Reading a nanobody's interface with a Patescibacteria DUF721 domain-containing protein

One glutamate stands out on this target: it sits on a helix beside oily side chains, with basic residues never far away. The target is a DUF721 domain-containing protein from a Patescibacteria bacterium, and the binder is a nanobody, which meets its target mainly through three loops, CDR1, CDR2 and CDR3. Every structure here is modelled, and every effect on binding is a computed interface score rather than a laboratory result. Whether any of these designs really binds is unknown.

Target sequence: MFEPISRIISKRADRFSFKREILAVEVCQIWPKIIARLFNKETVDYTKALSFRDGVLIVRVQSPALMQEFQIENENIIASLNREARKNIIQKIIYKM

Starting nanobody: QVQLVESGGGSVQAGGSLRLSCAASGSISSIYYLGWFRQAPGKEREGVAALSTSSGIAYYANSVKGRFTVSLDNAKNTVYLQMNSLKPEDTALYYCAAATDLFSDASDPSEVDYWGQGTQVTVSA

Predicted complex (target, then binder):
Amino acid sequence: MFEPISRIISKRADRFSFKREILAVEVCQIWPKIIARLFNKETVDYTKALSFRDGVLIVRVQSPALMQEFQIENENIIASLNREARKNIIQKIIYKM
Amino acid sequence: QVQLVESGGGSVQAGGSLRLSCAASGSISSIYYLGWFRQAPGKEREGVAALSTSSGIAYYANSVKGRFTVSLDNAKNTVYLQMNSLKPEDTALYYCAAATDLFSDASDPSEVDYWGQGTQVTVSA
């Protein structure tokens, strides 16, 4: 059983918690790849995937113009993220300033 | 589909080092996690280390953190396990393993899609 350095894993109960941590890390790493592909590398610098849980990806966007553009493209962004993940796992994106 | 071929096992004294290699071939673009499990005599197979091929992030079992390093050579499609400060309890048959699903628990042998044949590591006291 894999874990962060500071955690000792109990056998059964912590497996779901640990899997969720790895999943969140991996989903958040998909975001910059997709933004670079759909937009460009510069656009990536104005965004940061903050967390993922229960189908919801939270992203900080540091540009009002990009916020508006992402809202227009939201379905395409979600579809592209799920295609990269090879699974329909992202249900919703919450954009924060 | 995916074939995994391990090498680099052997015998070493406690405190020594070994480097395991695993060459992956076939449908390797389908692999999401690539890593290592081990099985000591009389024990269950356990995850040692894994690398996400998407994020490049490495994950380690607590018992090997700071001593083992997993890495990937993309040009050769080869994952390595550098094992330093080896202890007698590291003695096991080491397996290269691949999983194709983001949802896979990279530490759970039941969620592995492809296995290598294993390479023996023996650490003498």

Numbering runs straight along each chain, not by an antibody scheme. The glutamate is the target's E26. I22 and L23 lie on the same helix, K19 and K33 are its basic neighbours in sequence, and A85, R86 and K87 come from a separate stretch. For each variant, ask which of these features the new side chain could use.

The starting design has no pose the model trusts, so its residues cannot be assigned contacts. What happens with S30Y/S55A, which puts an aromatic ring in CDR1 and removes a hydroxyl from CDR2?

Result: the pair is predicted to be damaging, and the starting design remains the best design so far. The variant has no trustworthy pose either, so no contact explains the loss.

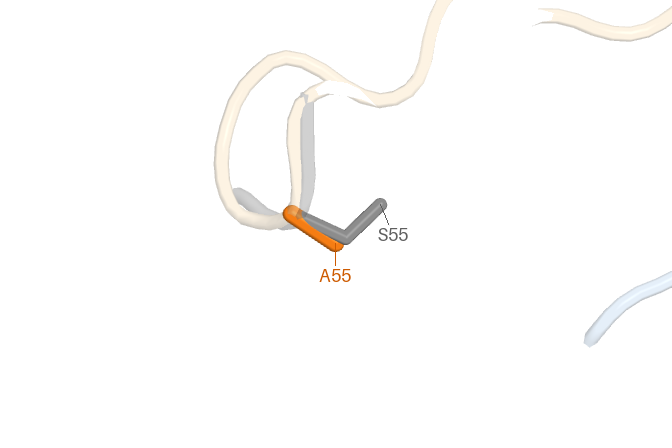
S55A in close-up, with the old side chain in gray and the new one in orange; no target residue, which would be blue, is close enough to be drawn. The close-ups each come from a single predicted structure, whose polar contacts are dashed; the text counts only contacts that most of the models share.

Now take the starting design with Y32F/L34M/D101E. The first two swaps are in CDR1, where one drops a hydroxyl and the other exchanges oily side chains; the third lengthens an acid in CDR3. The old residues have no reliable contacts. Does the combination help?

Result: it is predicted to be tolerated, scoring about level with the starting design, which is kept. The interface is still unresolved, but these conservative changes do no visible harm together.

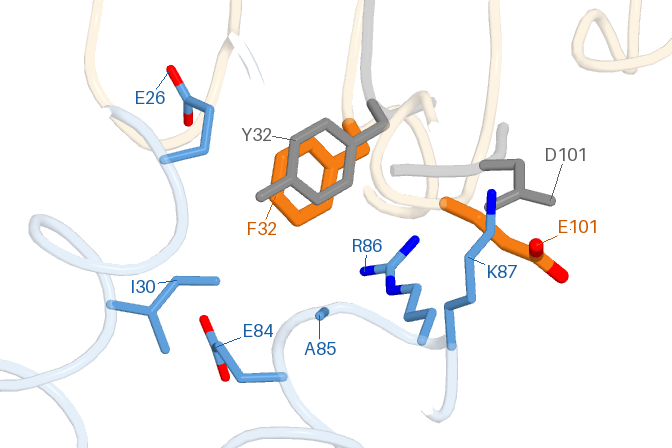
Y32F and D101E in close-up, with target residues E26, I30, E84, A85, R86 and K87.

What if the starting design gains two positive charges through S29K/S107K, one in CDR1 and one in CDR3? Again, neither serine has a dependable partner.

Result: damaging, by prediction, so the starting design stands. No reliable contacts appear. One possible reason is charge: the target is rich in lysine and arginine, which would repel added lysines.

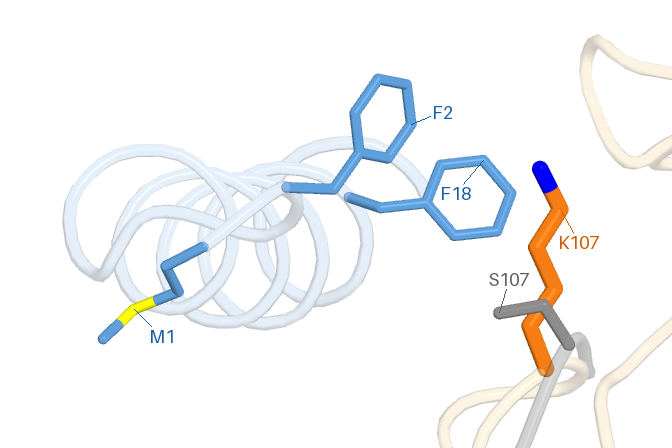
S107K in close-up, with target residues M1, F2 and F18.

The next variant of the starting design is S54G/D108E. It strips a CDR2 side chain to glycine and lengthens an acid in CDR3, both at positions without a trusted contact. Is either change likely to matter?

Result: together they are predicted to be damaging, and the variant is set aside. The model gives no firm pose from which to say which swap is at fault.

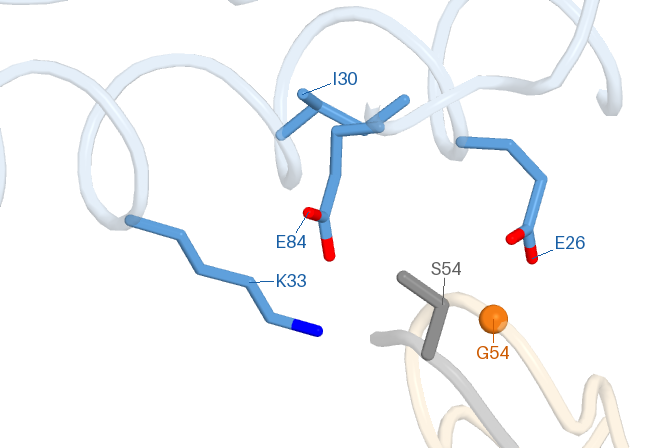
S54G in close-up, with target residues E26, I30, K33 and E84.

S55 returns in S55D/A106S, again on the starting design. CDR2 gains a negative charge and CDR3 a small hydroxyl. The old contacts remain unknown. Which way does the score move?

Result: downward. The pair is predicted to be damaging and is not carried forward. With the binding pose unsettled, the cause stays open.

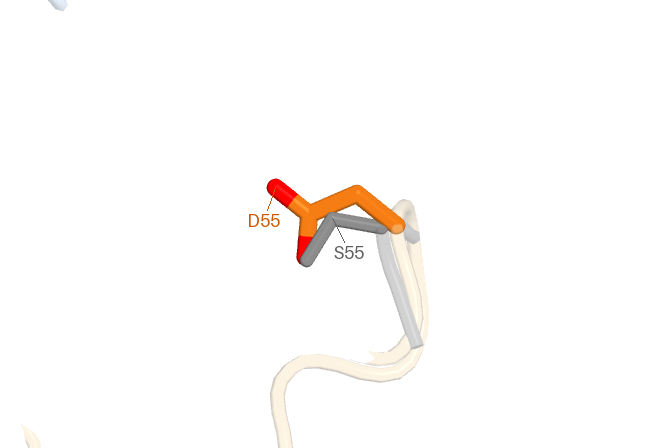
S55D in close-up, with the old binder laid onto the new pose; no target residue is close enough to be drawn.

Can three threonines serve the starting design? S30T/S52T/D105T adds a methyl group in CDR1 and another in CDR2, and removes an acid from CDR3. None of the three old residues has an assigned partner.

Result: the trio is predicted to be damaging, so the starting design is still the one to beat. Its contacts cannot be read, and the three effects cannot be separated.

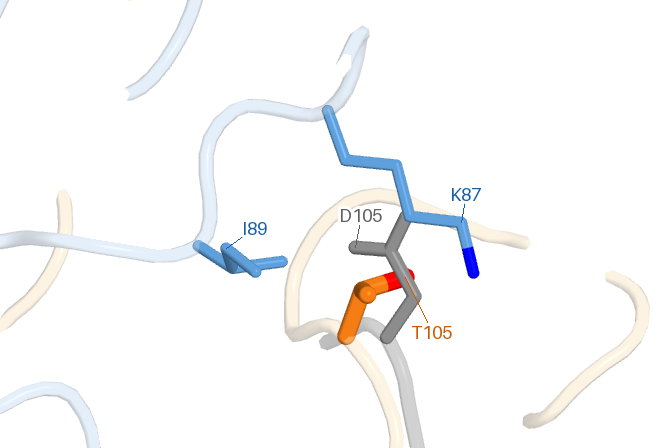
D105T in close-up, with the old binder laid onto the new pose and target residues K87 and I89.

Y59W/S107G/E111K changes the starting design in CDR2 and twice in CDR3: a larger aromatic, a lost hydroxyl, and an acid turned into a base. The old side chains still lack reliable contacts. What should we expect?

Result: a predicted loss, with the starting design retained. No dependable new contacts emerge. Reversing the charge at 111 may suit a basic target poorly, but the other two swaps could equally contribute.

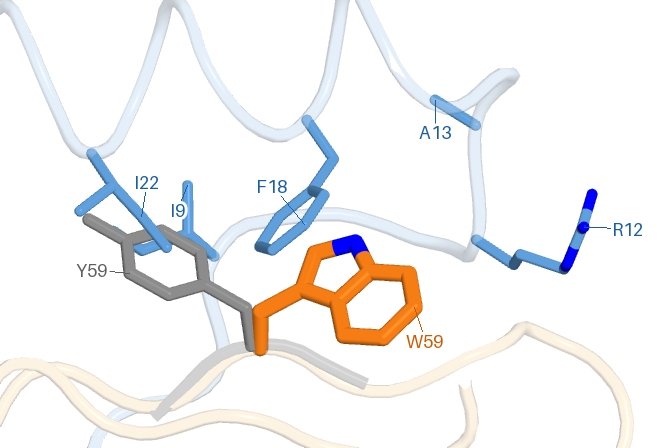
Y59W in close-up, with the old binder laid onto the new pose and target residues I9, R12, A13, F18 and I22.

Consider Y32V/D105E on the starting design. A CDR1 ring becomes a small branched side chain, while a CDR3 acid grows longer. Neither old residue has a known contact. Is this as mild as it looks?

Result: no, the pair is predicted to be damaging and is dropped. The model offers no reliable contacts to account for it.

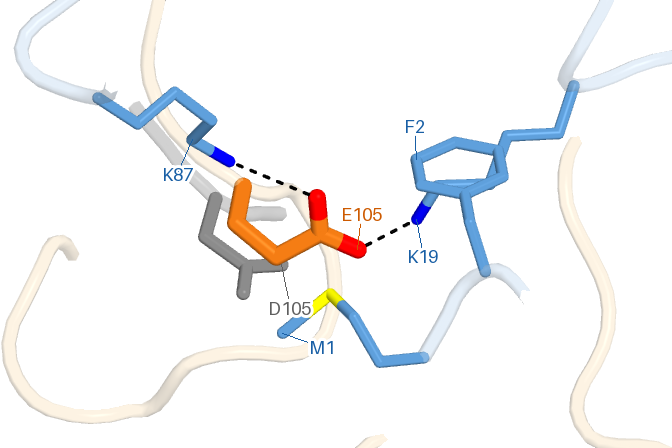
D105E in close-up, with the old binder laid onto the new pose and target residues M1, F2, K19 and K87.

Y32F/Y33L/A106S removes two CDR1 hydroxyls, one along with its ring, and adds a hydroxyl in CDR3. The starting design still offers no trusted contacts for these residues. How does the variant compare?

Result: it is predicted to be strongly advantageous, far ahead of the starting design, and becomes the best design so far. A readable pose now appears. F32 lies against the target's A85 and R86, and L33 against I22, while S106 has no lasting contact. The less polar CDR1 probably suits this oily patch, though the three swaps came together.

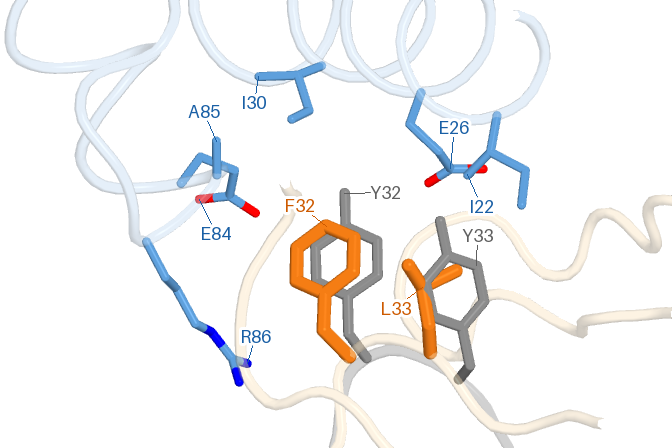
Y32F and Y33L in close-up, with target residues I22, E26, I30, E84, A85 and R86.

With contacts visible, try I57T/S104W/P109E on this new best design. In CDR2, I57 rests on Q29. In CDR3, S104 only grazes K19, L23, K87 and I89, and P109 just brushes K19. Will more polarity and a large ring add grip?

Result: the variant is predicted to be damaging and is not kept. T57 hydrogen-bonds to Q29 and W104 covers K19, I22 and L23, but E109 finds no stable partner. Elsewhere, D105 loses its hydrogen bond to the backbone of D54, along with a close approach to that like-charged residue, and the backbone of D108 loses its hydrogen bond to K19. Bulky W104 may disturb its neighbours, so that new contacts cost old ones.

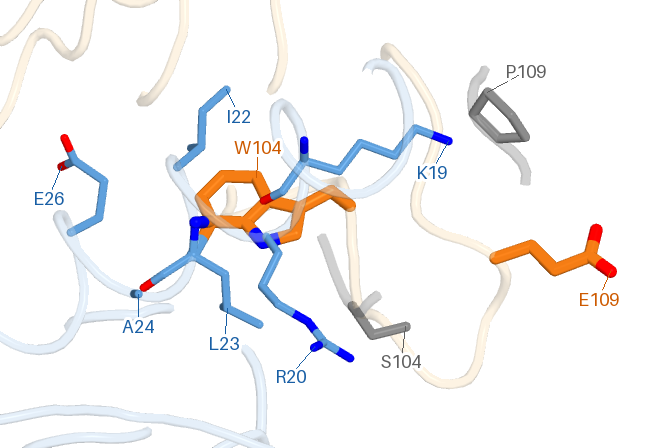
S104W and P109E in close-up, with the old binder laid onto the new pose and target residues K19, R20, I22, L23, A24 and E26.

L102F/F103Q/D108L goes to the middle of CDR3. In the best design so far, L102 nestles among L23, E26, A85 and I89 and pairs backbone to backbone with A85. F103 covers K19 and I22, and the backbone of D108 hydrogen-bonds to K19. Can this loop absorb three changes?

Result: it is predicted to be severely damaging, and the previous best stays. The trusted pose vanishes, taking all these contacts with it. Putting polar glutamine where F103 met an oily residue is one plausible cause, but not an isolated one.

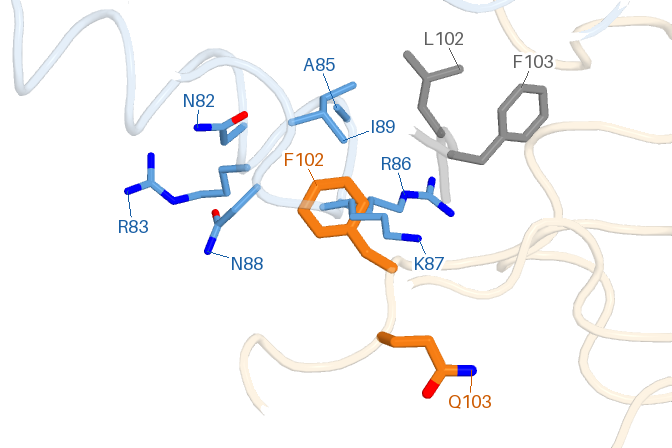
L102F and F103Q in close-up, with the variant laid onto the earlier design's pose and target residues N82, R83, A85, R86, K87, N88 and I89.

Is a smaller change at 102 safer? D101E/L102V trims that leucine, with the contacts just described, and lengthens its acidic neighbour, which lies against R86 and K87.

Result: again the prediction is severely damaging, and nothing is carried forward. No reliable pose survives. Valine is shorter than leucine and may fill the oily contact less well, though D101E was changed alongside it.

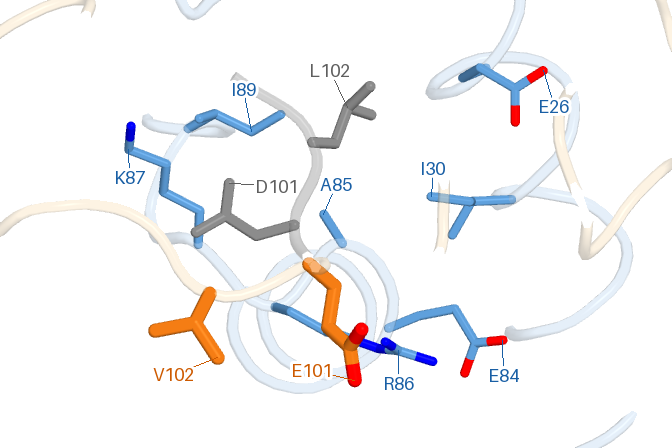
L102V and D101E in close-up, with the variant laid onto the earlier design's pose and target residues E26, I30, E84, A85, R86, K87 and I89.

S55A/P109F tests CDR2 and CDR3 together in the best design so far. S55 hydrogen-bonds to E26 and rests on Q29; P109 merely skims K19. What does losing the hydroxyl cost, if a ring arrives elsewhere?

Result: the swaps are predicted to be severely damaging together, and the best design is unchanged. The confident pose is gone. Alanine cannot replace the serine's hydrogen bond to E26, a likely part of the loss, but P109F may share the blame.

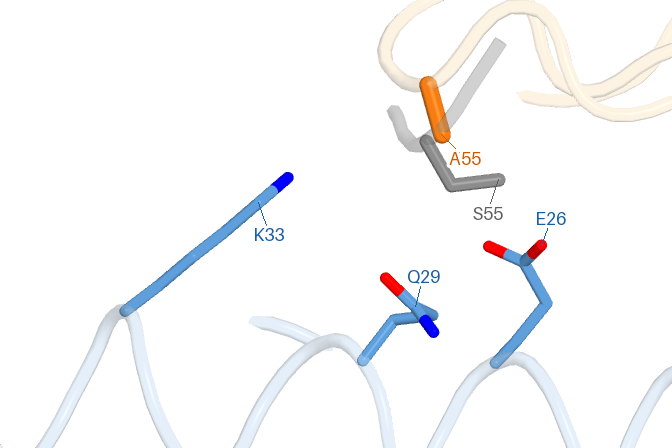
S55A in close-up, with the variant laid onto the earlier design's pose and target residues E26, Q29 and K33.

Y59D/L102I alters two well-engaged residues. In CDR2, Y59 covers F18, E21, I22, V25 and E26 and hydrogen-bonds to E26. L102 has its oily surroundings and its backbone pairing with A85. Can an acid and a branched isomer stand in?

Result: the prediction is a severe loss, and the variant is rejected with no dependable contacts left. An aspartate at 59 would bring negative charge towards E21 and E26, a probable source of repulsion. The share due to L102I is unknown.

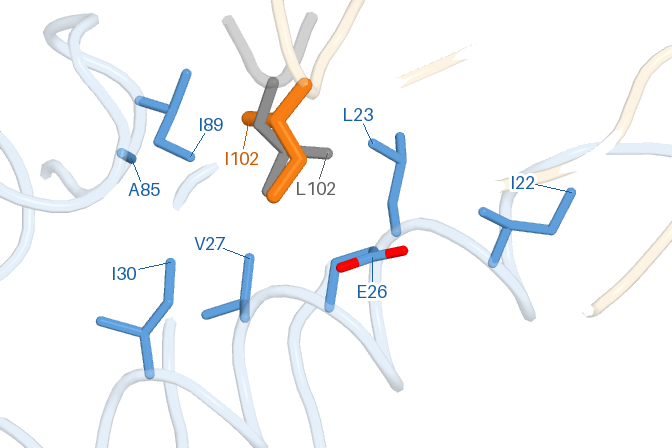
L102I in close-up, with target residues I22, L23, E26, V27, I30, A85 and I89.

F32D/Y59M/F103I removes three aromatic rings from the best design so far. F32 touches A85 and R86, Y59 has the broad contact just described, and F103 covers K19 and I22. Is oily character enough at 59 and 103, and can 32 be charged?

Result: the trio is predicted to be severely damaging and goes no further. The pose shifts. D32 has no stable contact; M59 keeps F18, E21, I22 and V25 but loses E26; I103 moves to L23, K87 and I89. L33 trades I22 for K19, S55 now rests on E26, and D101 gains a backbone hydrogen bond to K19. The backbone hydrogen bond from S30 to R86 and the one from S54 to K33 disappear. Methionine has no hydroxyl to replace tyrosine's bond to E26, which may be part of the cost.

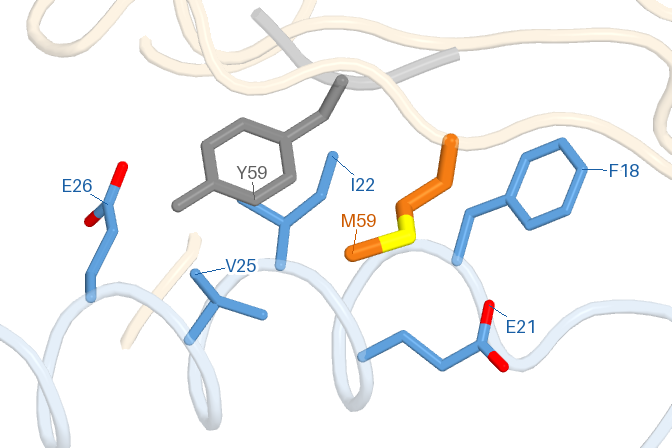
Y59M in close-up, with target residues F18, E21, I22, V25 and E26.

L34M/D101E reuses two swaps already seen, now on the best design so far. L34, in CDR1, has no lasting target contact, while D101 in CDR3 lies against R86 and K87. Does the new background change the verdict?

Result: the pair is predicted to be advantageous, a plain gain, and becomes the best design so far. M34 still has no steady contact, and E101 keeps R86 and K87. An acid suits those basic partners, but the listed contacts do not explain why this version scores higher.

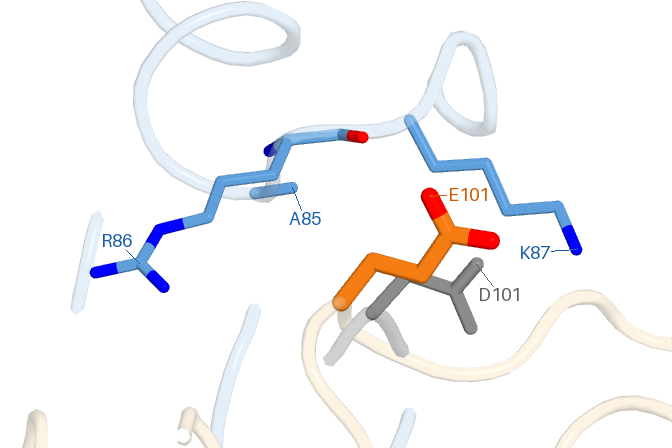
D101E in close-up, with the old binder laid onto the new pose and target residues A85, R86 and K87.

The best design overall carries Y32F/Y33L/L34M/D101E/A106S relative to the start, and is predicted to be far better, with a moderately confident interface.

Final nanobody: QVQLVESGGGSVQAGGSLRLSCAASGSISSIFLMGWFRQAPGKEREGVAALSTSSGIAYYANSVKGRFTVSLDNAKNTVYLQMNSLKPEDTALYYCAAATELFSDSSDPSEVDYWGQGTQVTVSA

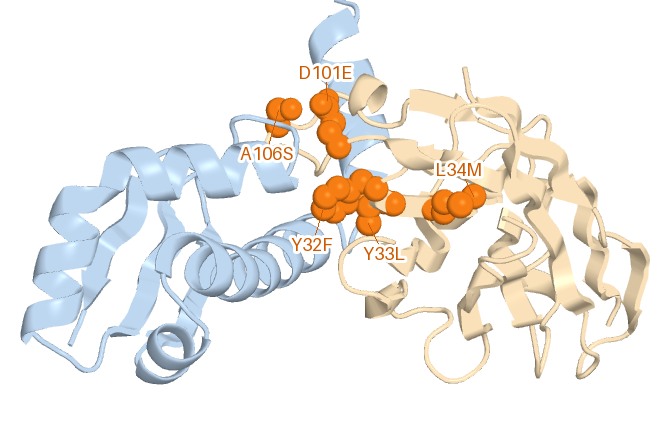
The whole final complex, with the target in pale blue, the binder in pale orange, and side chains that differ from the start as orange spheres.

What does this target want from a binder? The predictions favor an oily CDR1 tip, with F32 against A85 and R86 and L33 against I22. Y32F/L34M/D101E alone was neutral, so the large gain needs Y33L, A106S or both; only L33 has a steady contact. Valine and aspartate at 32 both appeared in losing sets.

In CDR2, they favor Y59, which combines a broad contact with a hydrogen bond to E26; tryptophan, aspartate and methionine all came with losses. S55 also hydrogen-bonds to E26, and neither alanine nor aspartate replaced it successfully.

In CDR3, L102 is best left as leucine, since phenylalanine, valine and isoleucine all fell in severely damaging sets. Because D101E later joined a gain, L102V is the likelier culprit in their shared failure. An aromatic at 103 is favored over glutamine or isoleucine, again with other swaps present. Acids suit the basic rim: E101 meets R86 and K87, E111 forms salt bridges with K19 and K87, and E44, outside the loops, pairs with R15.

The predictions advise against added lysines in the loops, charge at 32 or 59, and bulk at 104. Most of these warnings come from combined swaps, so they are strong hints, not isolated effects.